# Side-chain substitutions in a minibinder against DinB

The target was the damage-inducible protein DinB from Pseudomonadota.

Target sequence: MSATELLLKMFRYQAWANVELLDAMNGLSAEHHTAERHLATRLMNHCLVVNRIFAAHLIGERHHFASDNTPDTPTLTELRAGLTAVDHWYLDYVGAATPAMLSESVPFAFTDGDNGYMTREEMLTHVVTHGGYHRGEVGRILVQVSNGSEQGIKLPWDTYAVHLHTTEPSRRLRGQALLPEAVHTGQ

Starting binder sequence: MDLSFEELKILILKISNYFIKALIQNKDYDEEAFDLYIEFSEAIYDGDEEKARKLFKKVKKKLKPLFQ

A model of the two together, with the target as the first chain:
């Protein structure tokens, strides 16, 4: 499997996982879980900003983000739309990438003002792993609210294995053993 | 003239970069054209060449200056 093929699978997973998580975040009531909903939204908006910053680096464009988050907090609807648009761009970018593009070093400026270099492959890997890191933090918030609530909050099942079995349901043997079903005595 | 399926794959990056530049810079973009681009991109990933060609014609019409 080439690096391009692997990265494409990772970004298909991330696009799916972000939608699954944002849909679960709607269970954080604006009336009863205000602080938790706000924190979860801030964490995923941070992911959106970082993803846009890396997109700018990858295409050699300037960006105008003053930090790794925005002063204003979007609605969940706005955040979902923004993440969906950026995630789709990454799919197209990776889908068109050549091995030579992925190996190329690109100048990179950290938000603290220091400069460095990363290959495109390293930048793309960072975007995927960074997204997973913060989705885990949001998942923890959802678990804590669910444990403290009389009404259960639907938790996201947003890991890579769940993605594969959800999008390719034939992978699950659902009531089938790996042994032949004729093992039963027929009694 | 008819573009090959491989040429269509290359053009998808040109279209996607047009939209991501707007998103990075907080500029407005044609939402109908964006939705068509998404459908075109999905047809490419699904390997549906006939659908991809049909959708590309619609996207090209909406984004005519990009293809001059």
């Amino acid at each position: 499997m080439s690096a391009t093929e692997l990265l494409l699978k990772m970004f298909r997973y991330q696009a799916w996982a972000n939608v699954e998580l944002l849909d679960a975040m709607n269970g954080l009531s604006a009336e009863h879980h205000t602080a938790e909903r706000h924190l979860a939204t801030r964490l995923m908006n941070h992911c959106l900003v970082v993803n846009r910053i890396f997109a700018a680096h990858l295409i050699g464009e300037r960006h105008h983000f003053a930090s790794d988050n925005t002063p204003d907090t979007p609605t969940l609807t706005e955040l979902r739309a923004g993440l969906t648009a950026v995630d789709h761009w990454y799919l197209d970018y990776v889908g068109a990438a050549t091995p030579a593009m992925l190996s190329e070093s690109v100048p990179f400026a950290f938000t603290d003002g220091d400069n460095g270099y990363m290959t495109r492959e390293e930048m793309l890997t960072h975007v995927v792993t960074h997204g997973g890191y913060h989705r885990g933090e949001v998942g923890r918030i959802l678990v804590q609210v669910s444990n403290g609530s009389e009404q259960g909050i639907k938790l996201p099942w947003d890991t890579y294995a769940v993605h594969l079995h959800t999008t390719e349901p034939s992978r699950r043997l659902r009531g089938q053993a790996l042994l032949p079903e004729a093992v039963h005595t027929g009694q | 003239m008819d573009l090959s399926f491989e040429e269509l794959k290359i053009l998808i990056l040109k279209i996607s970069n047009y939209f991501i530049k707007a998103l990075i810079q907080n500029k407005d973009y044609d939402e109908e054209a964006f939705d068509l681009y998404i459908e075109f991109s999905e047809a490419i990933y699904d390997g549906d060449e006939e659908k991809a060609r049909k959708l590309f014609k619609k996207v090209k019409k909406k984004l005519k200056p990009l293809f001059q």

All structures and outcomes described here came from computational prediction, and none was tested experimentally.

1. The first candidate combined K9H, I20S and E42A, and its modelled interaction was weaker. In the binder's first helix, K9 had made no steady contact and I20 had rested against target A55 and W89; in the second, E42 had touched target H88. No reliable pose was found. Losing nonpolar bulk at position 20 was a plausible cause, but the substitutions could not be judged separately.

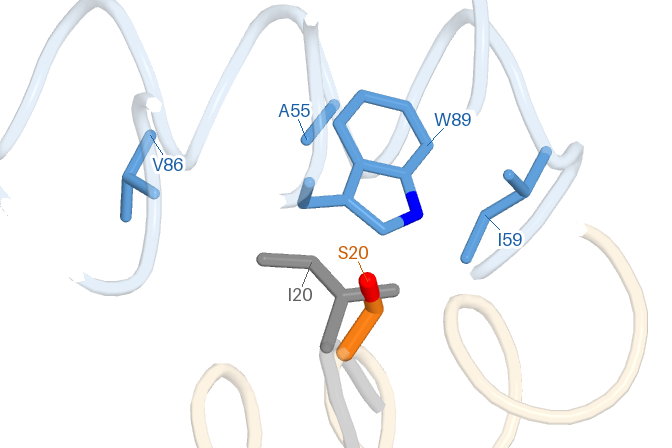
I20S overlaid on the parent pose near target A55, I59, V86 and W89, with the old side chain gray, the new one orange and target residues blue. These views use one predicted model apiece and draw its polar contacts as dashes; some don't hold up in repeat predictions, and the text doesn't count them.

2. I20K alone weakened the modelled interaction. The isoleucine's packing against target A55 and W89 gave way to an uncertain binding pose. A charged amino group is costly to bury, which probably made lysine a poor partner for this hydrophobic patch.

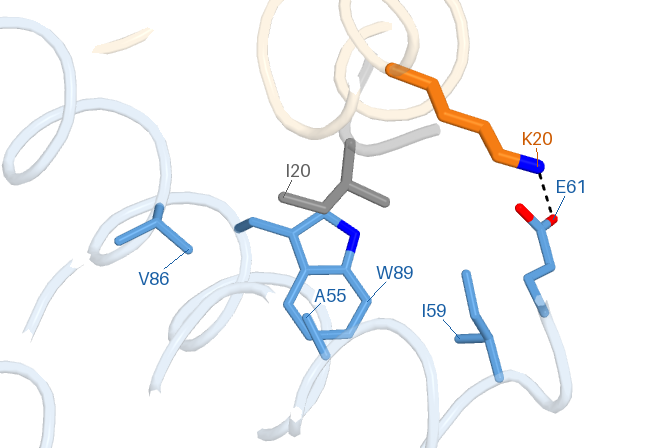
I20K beside target A55, I59, E61, V86 and W89.

3. With S16F, I24Y and Y37N, the modelled interaction became weaker. Binder S16 had lain against target D92, I24 against A55, A56 and H63, and Y37 had hydrogen-bonded to D92. The candidate could not be placed with confidence. The added rings may have crowded the interface, or the shorter asparagine may have failed to reach D92.

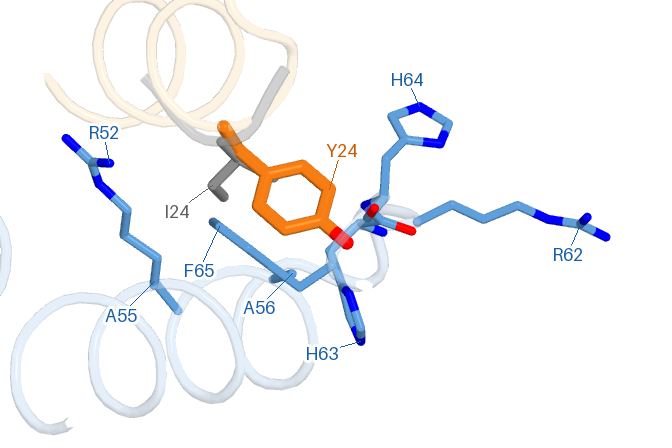
I24Y overlaid on the parent pose near target R52, A55, A56 and H63.

4. N17S, I20L and Y45R together gave a weaker modelled interaction. Binder N17 had hydrogen-bonded to target W89, which I20 also touched. Y45 had packed against target R12, L91 and D92, with hydrogen bonds to the latter two. No dependable pose remained. An arginine near R12 might have been repelled, although no single substitution could be blamed.

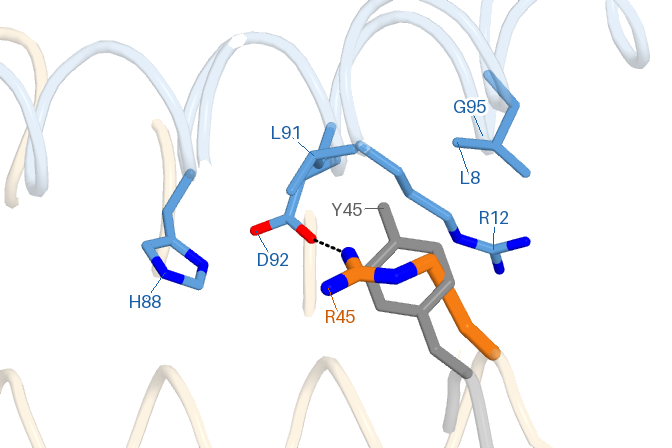
Y45R among target L8, R12, H88, L91, D92 and G95.

5. E42D strengthened the modelled interaction. Where the glutamate had merely leaned on target H88, the aspartate formed a hydrogen bond, suggesting that the shorter chain positioned its carboxylate better. Elsewhere in the binder, S16 gained a hydrogen bond to target D92, I20 reached V86, and Y45 exchanged contact with R12 for L8. This candidate became the parent sequence, the basis for further substitutions.

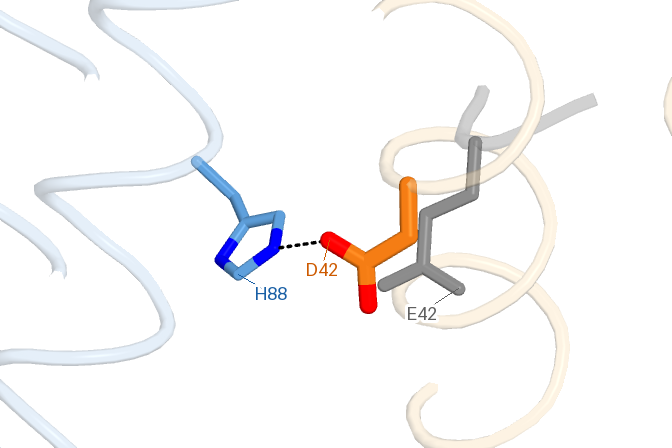
E42D next to target H88.

6. After S41N, in the second helix, the modelled interaction was much weaker. The asparagine kept the serine's hydrogen bond to target D92 and also packed against H88, so the contacts did not account for the decline. The larger amide may have fitted awkwardly between these residues.

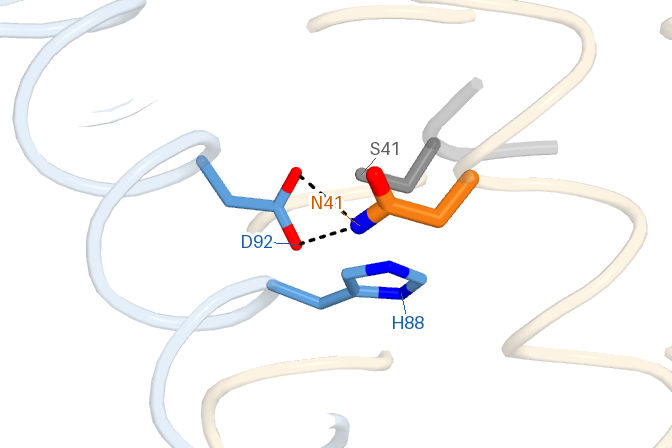
S41N with target H88 and D92.

7. The pair I20L and R53K left the modelled interaction essentially unchanged. Leucine maintained the packing on target A55 and W89 while trading V86 for I59, and binder I24 lost contact with target H63. Position 53, in the third helix, had no steady contact as either residue. The hydrophobic patch appeared to accept either aliphatic shape, but the parent sequence was retained.

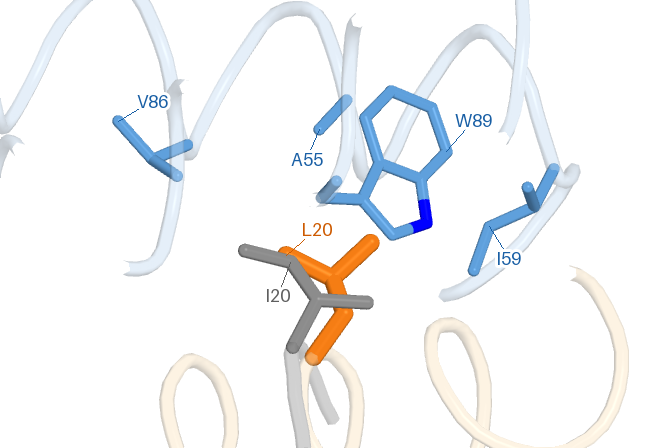
I20L beside target A55, I59, V86 and W89.

8. A candidate carrying K9E, K21Y and D42E showed a far weaker modelled interaction. Binder K9 had grazed target G95 and A96, K21 had packed on I59 and formed a salt bridge with E61, and D42 had hydrogen-bonded to H88. The pose became unreliable. D42E reversed an earlier gain and tyrosine could not form the salt bridge, but their shares in the loss were unresolved.

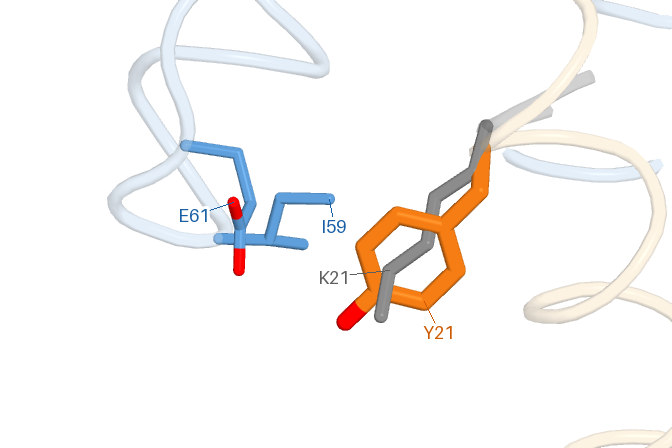
K21Y near target I59 and E61.

9. S16L, on its own, sharply weakened the modelled interaction. The serine had sat against target D92 and hydrogen-bonded to it, whereas the leucine candidate had no trustworthy pose. The site probably lacked room for a bulky nonpolar group beside the carboxylate, in keeping with the earlier candidate containing S16F.

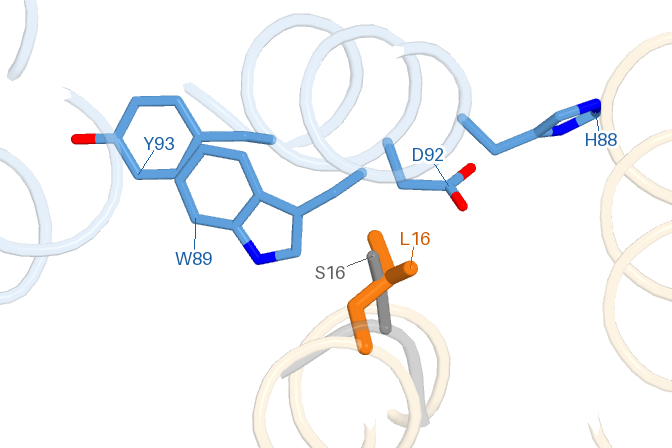
S16L near target H88, W89, D92 and Y93.

10. When L13V was paired with I20L, the modelled interaction grew stronger. Binder L13 had packed on target D92 and Y93, while valine only brushed D92 and A96. L20 again traded target V86 for I59, and binder S16 lost its hydrogen bond to D92. The earlier neutral result with I20L hinted that the smaller valine eased the fit, though L13V was never examined alone. Both substitutions entered the parent sequence.

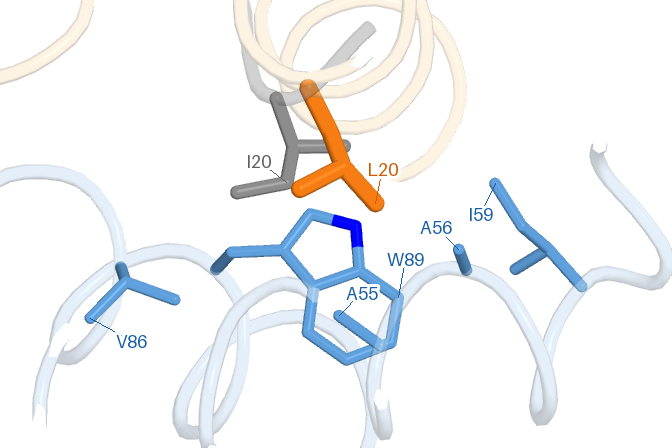
I20L among target A55, A56, I59, V86 and W89.

11. Y37S made the modelled interaction much weaker. The tyrosine had reached from the second helix to hydrogen-bond with target D92, but serine made no steady contact. Binder S41 also lost packing on target H88, and a restored bond from binder S16 to D92 did not compensate. A hydroxyl was apparently useful here only with the ring's reach and bulk.

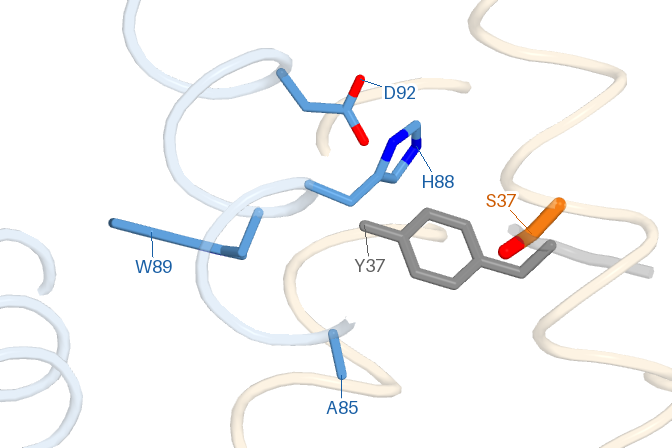
Y37S with target A85, H88, W89 and D92.

12. The modelled interaction fell steeply with K9G. The lysine had only skimmed target A96 and glycine made no steady contact, a difference too small to explain the result. Glycine's flexibility may instead have destabilized the binder's first helix.

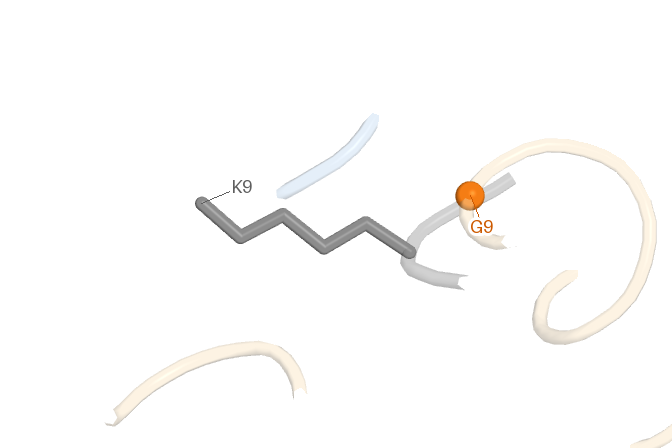
K9G, with no target residue close enough to be drawn.

13. With I38N, the strength of the modelled interaction stayed about the same. Asparagine preserved the isoleucine's packing on target H88 and added a hydrogen bond to it. The cost of stripping water from the amide may have offset that bond. The parent sequence kept I38.

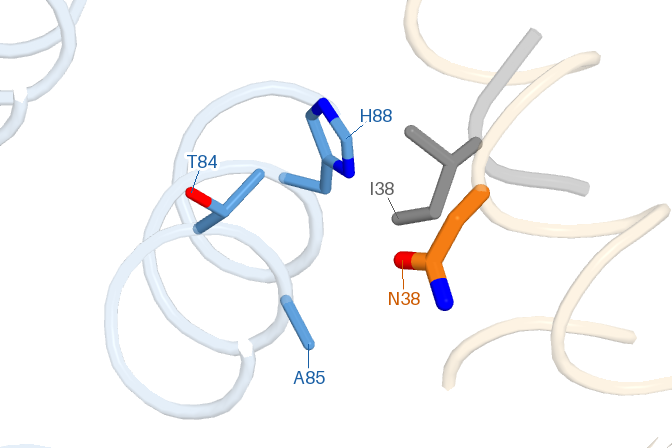
I38N near target T84, A85 and H88.

14. A stronger modelled interaction followed L23Q. Both leucine and glutamine made only glancing contact with target R52 and A85, leaving the gain unexplained by contacts. A polar amide perhaps suited this peripheral position on the first helix better. Q23 was carried into the parent sequence.

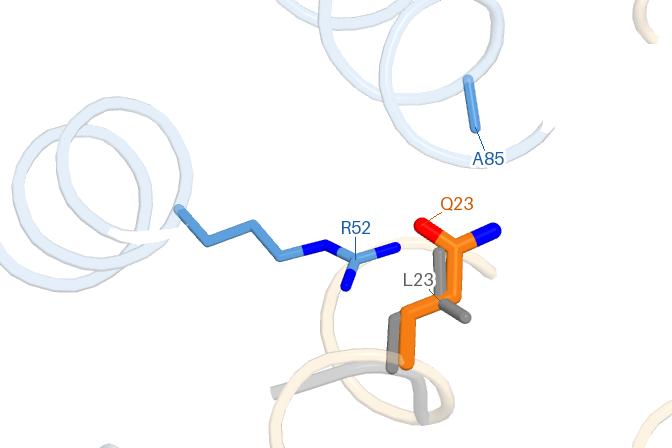
L23Q beside target R52 and A85.

15. Q25H, F40M and P65A jointly made the modelled interaction stronger. Binder Q25 had scarcely met the target loop at E61, R62 and H64, whereas histidine hydrogen-bonded to E61 and H64. Binder positions 40 and 65 had no steady target contact before or after. Y45 regained target L8, while L20 lost I59 and K21 lost its salt bridge to E61. The histidine's bonds offered the likeliest explanation, although its effect was not isolated. All three substitutions joined the parent sequence.

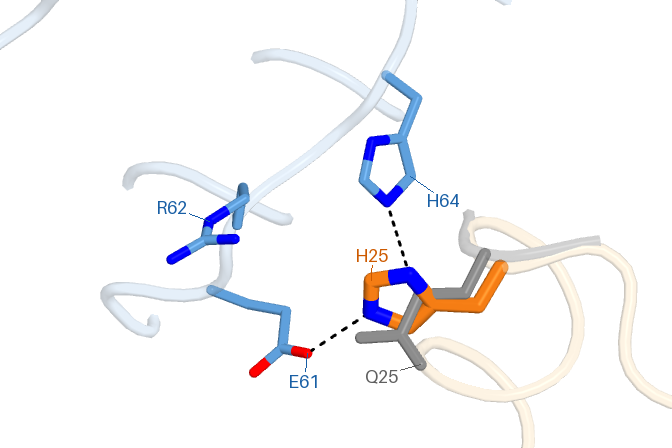
Q25H with target E61, R62 and H64.

16. Combining S16L with I38T greatly weakened the modelled interaction. Binder S16 had packed against target W89 and D92, and I38 against H88; afterwards no pose could be assigned with confidence. S16L had been damaging alone and was the likely cause. Since this parent's serine had no hydrogen bond to lose, its small size seemed to be what mattered. Neither substitution was kept.

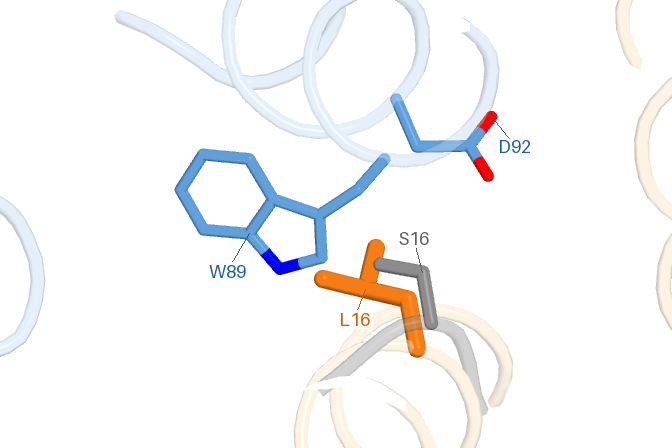
S16L beside target W89 and D92.

The best design was candidate 15, which carried L13V, I20L, L23Q, Q25H, F40M, E42D and P65A. Its interface was predicted with confidence, and its modelled interaction was far stronger than that of the starting binder.

Final binder sequence: MDLSFEELKILIVKISNYFLKAQIHNKDYDEEAFDLYIEMSDAIYDGDEEKARKLFKKVKKKLKALFQ

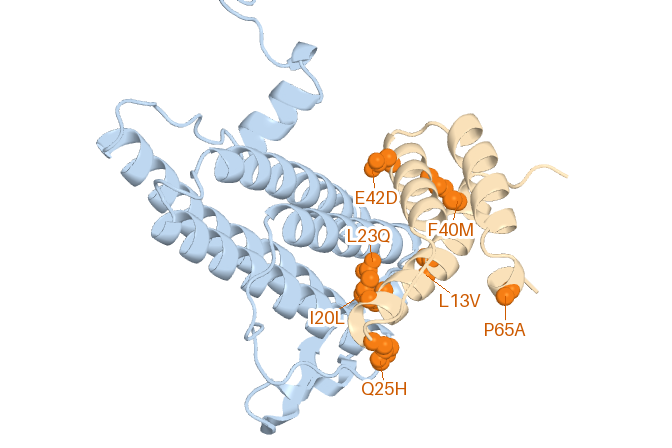
The final complex, with the target pale blue, the binder pale orange and the side chains that differ from the start shown as orange spheres.

The predictions favored a binder built around the target helix bearing H88, W89 and D92. Target D92 was best served by hydrogen bonds from a long tyrosine at binder position 37 and a compact serine at 41, with another small serine close by at 16. Target H88 preferred aspartate to glutamate at binder position 42 and accepted isoleucine or asparagine at 38. The patch at target A55 and W89 called for an aliphatic residue, leucine or isoleucine, at binder position 20.

At one end of the favored interface, binder H25 hydrogen-bonded to target E61 and H64, and the polar Q23 lay at the rim. At the other, binder Y45 packed among target L8, R12, L91, D92 and G95, and binder D46 formed a salt bridge with R12, although these positions were not probed individually. The predictions disfavored extra bulk at binder positions 16 and 41, lysine at 20, a short side chain at 37 and glycine at 9. An added contact or hydrogen bond did not by itself ensure a stronger modelled interaction.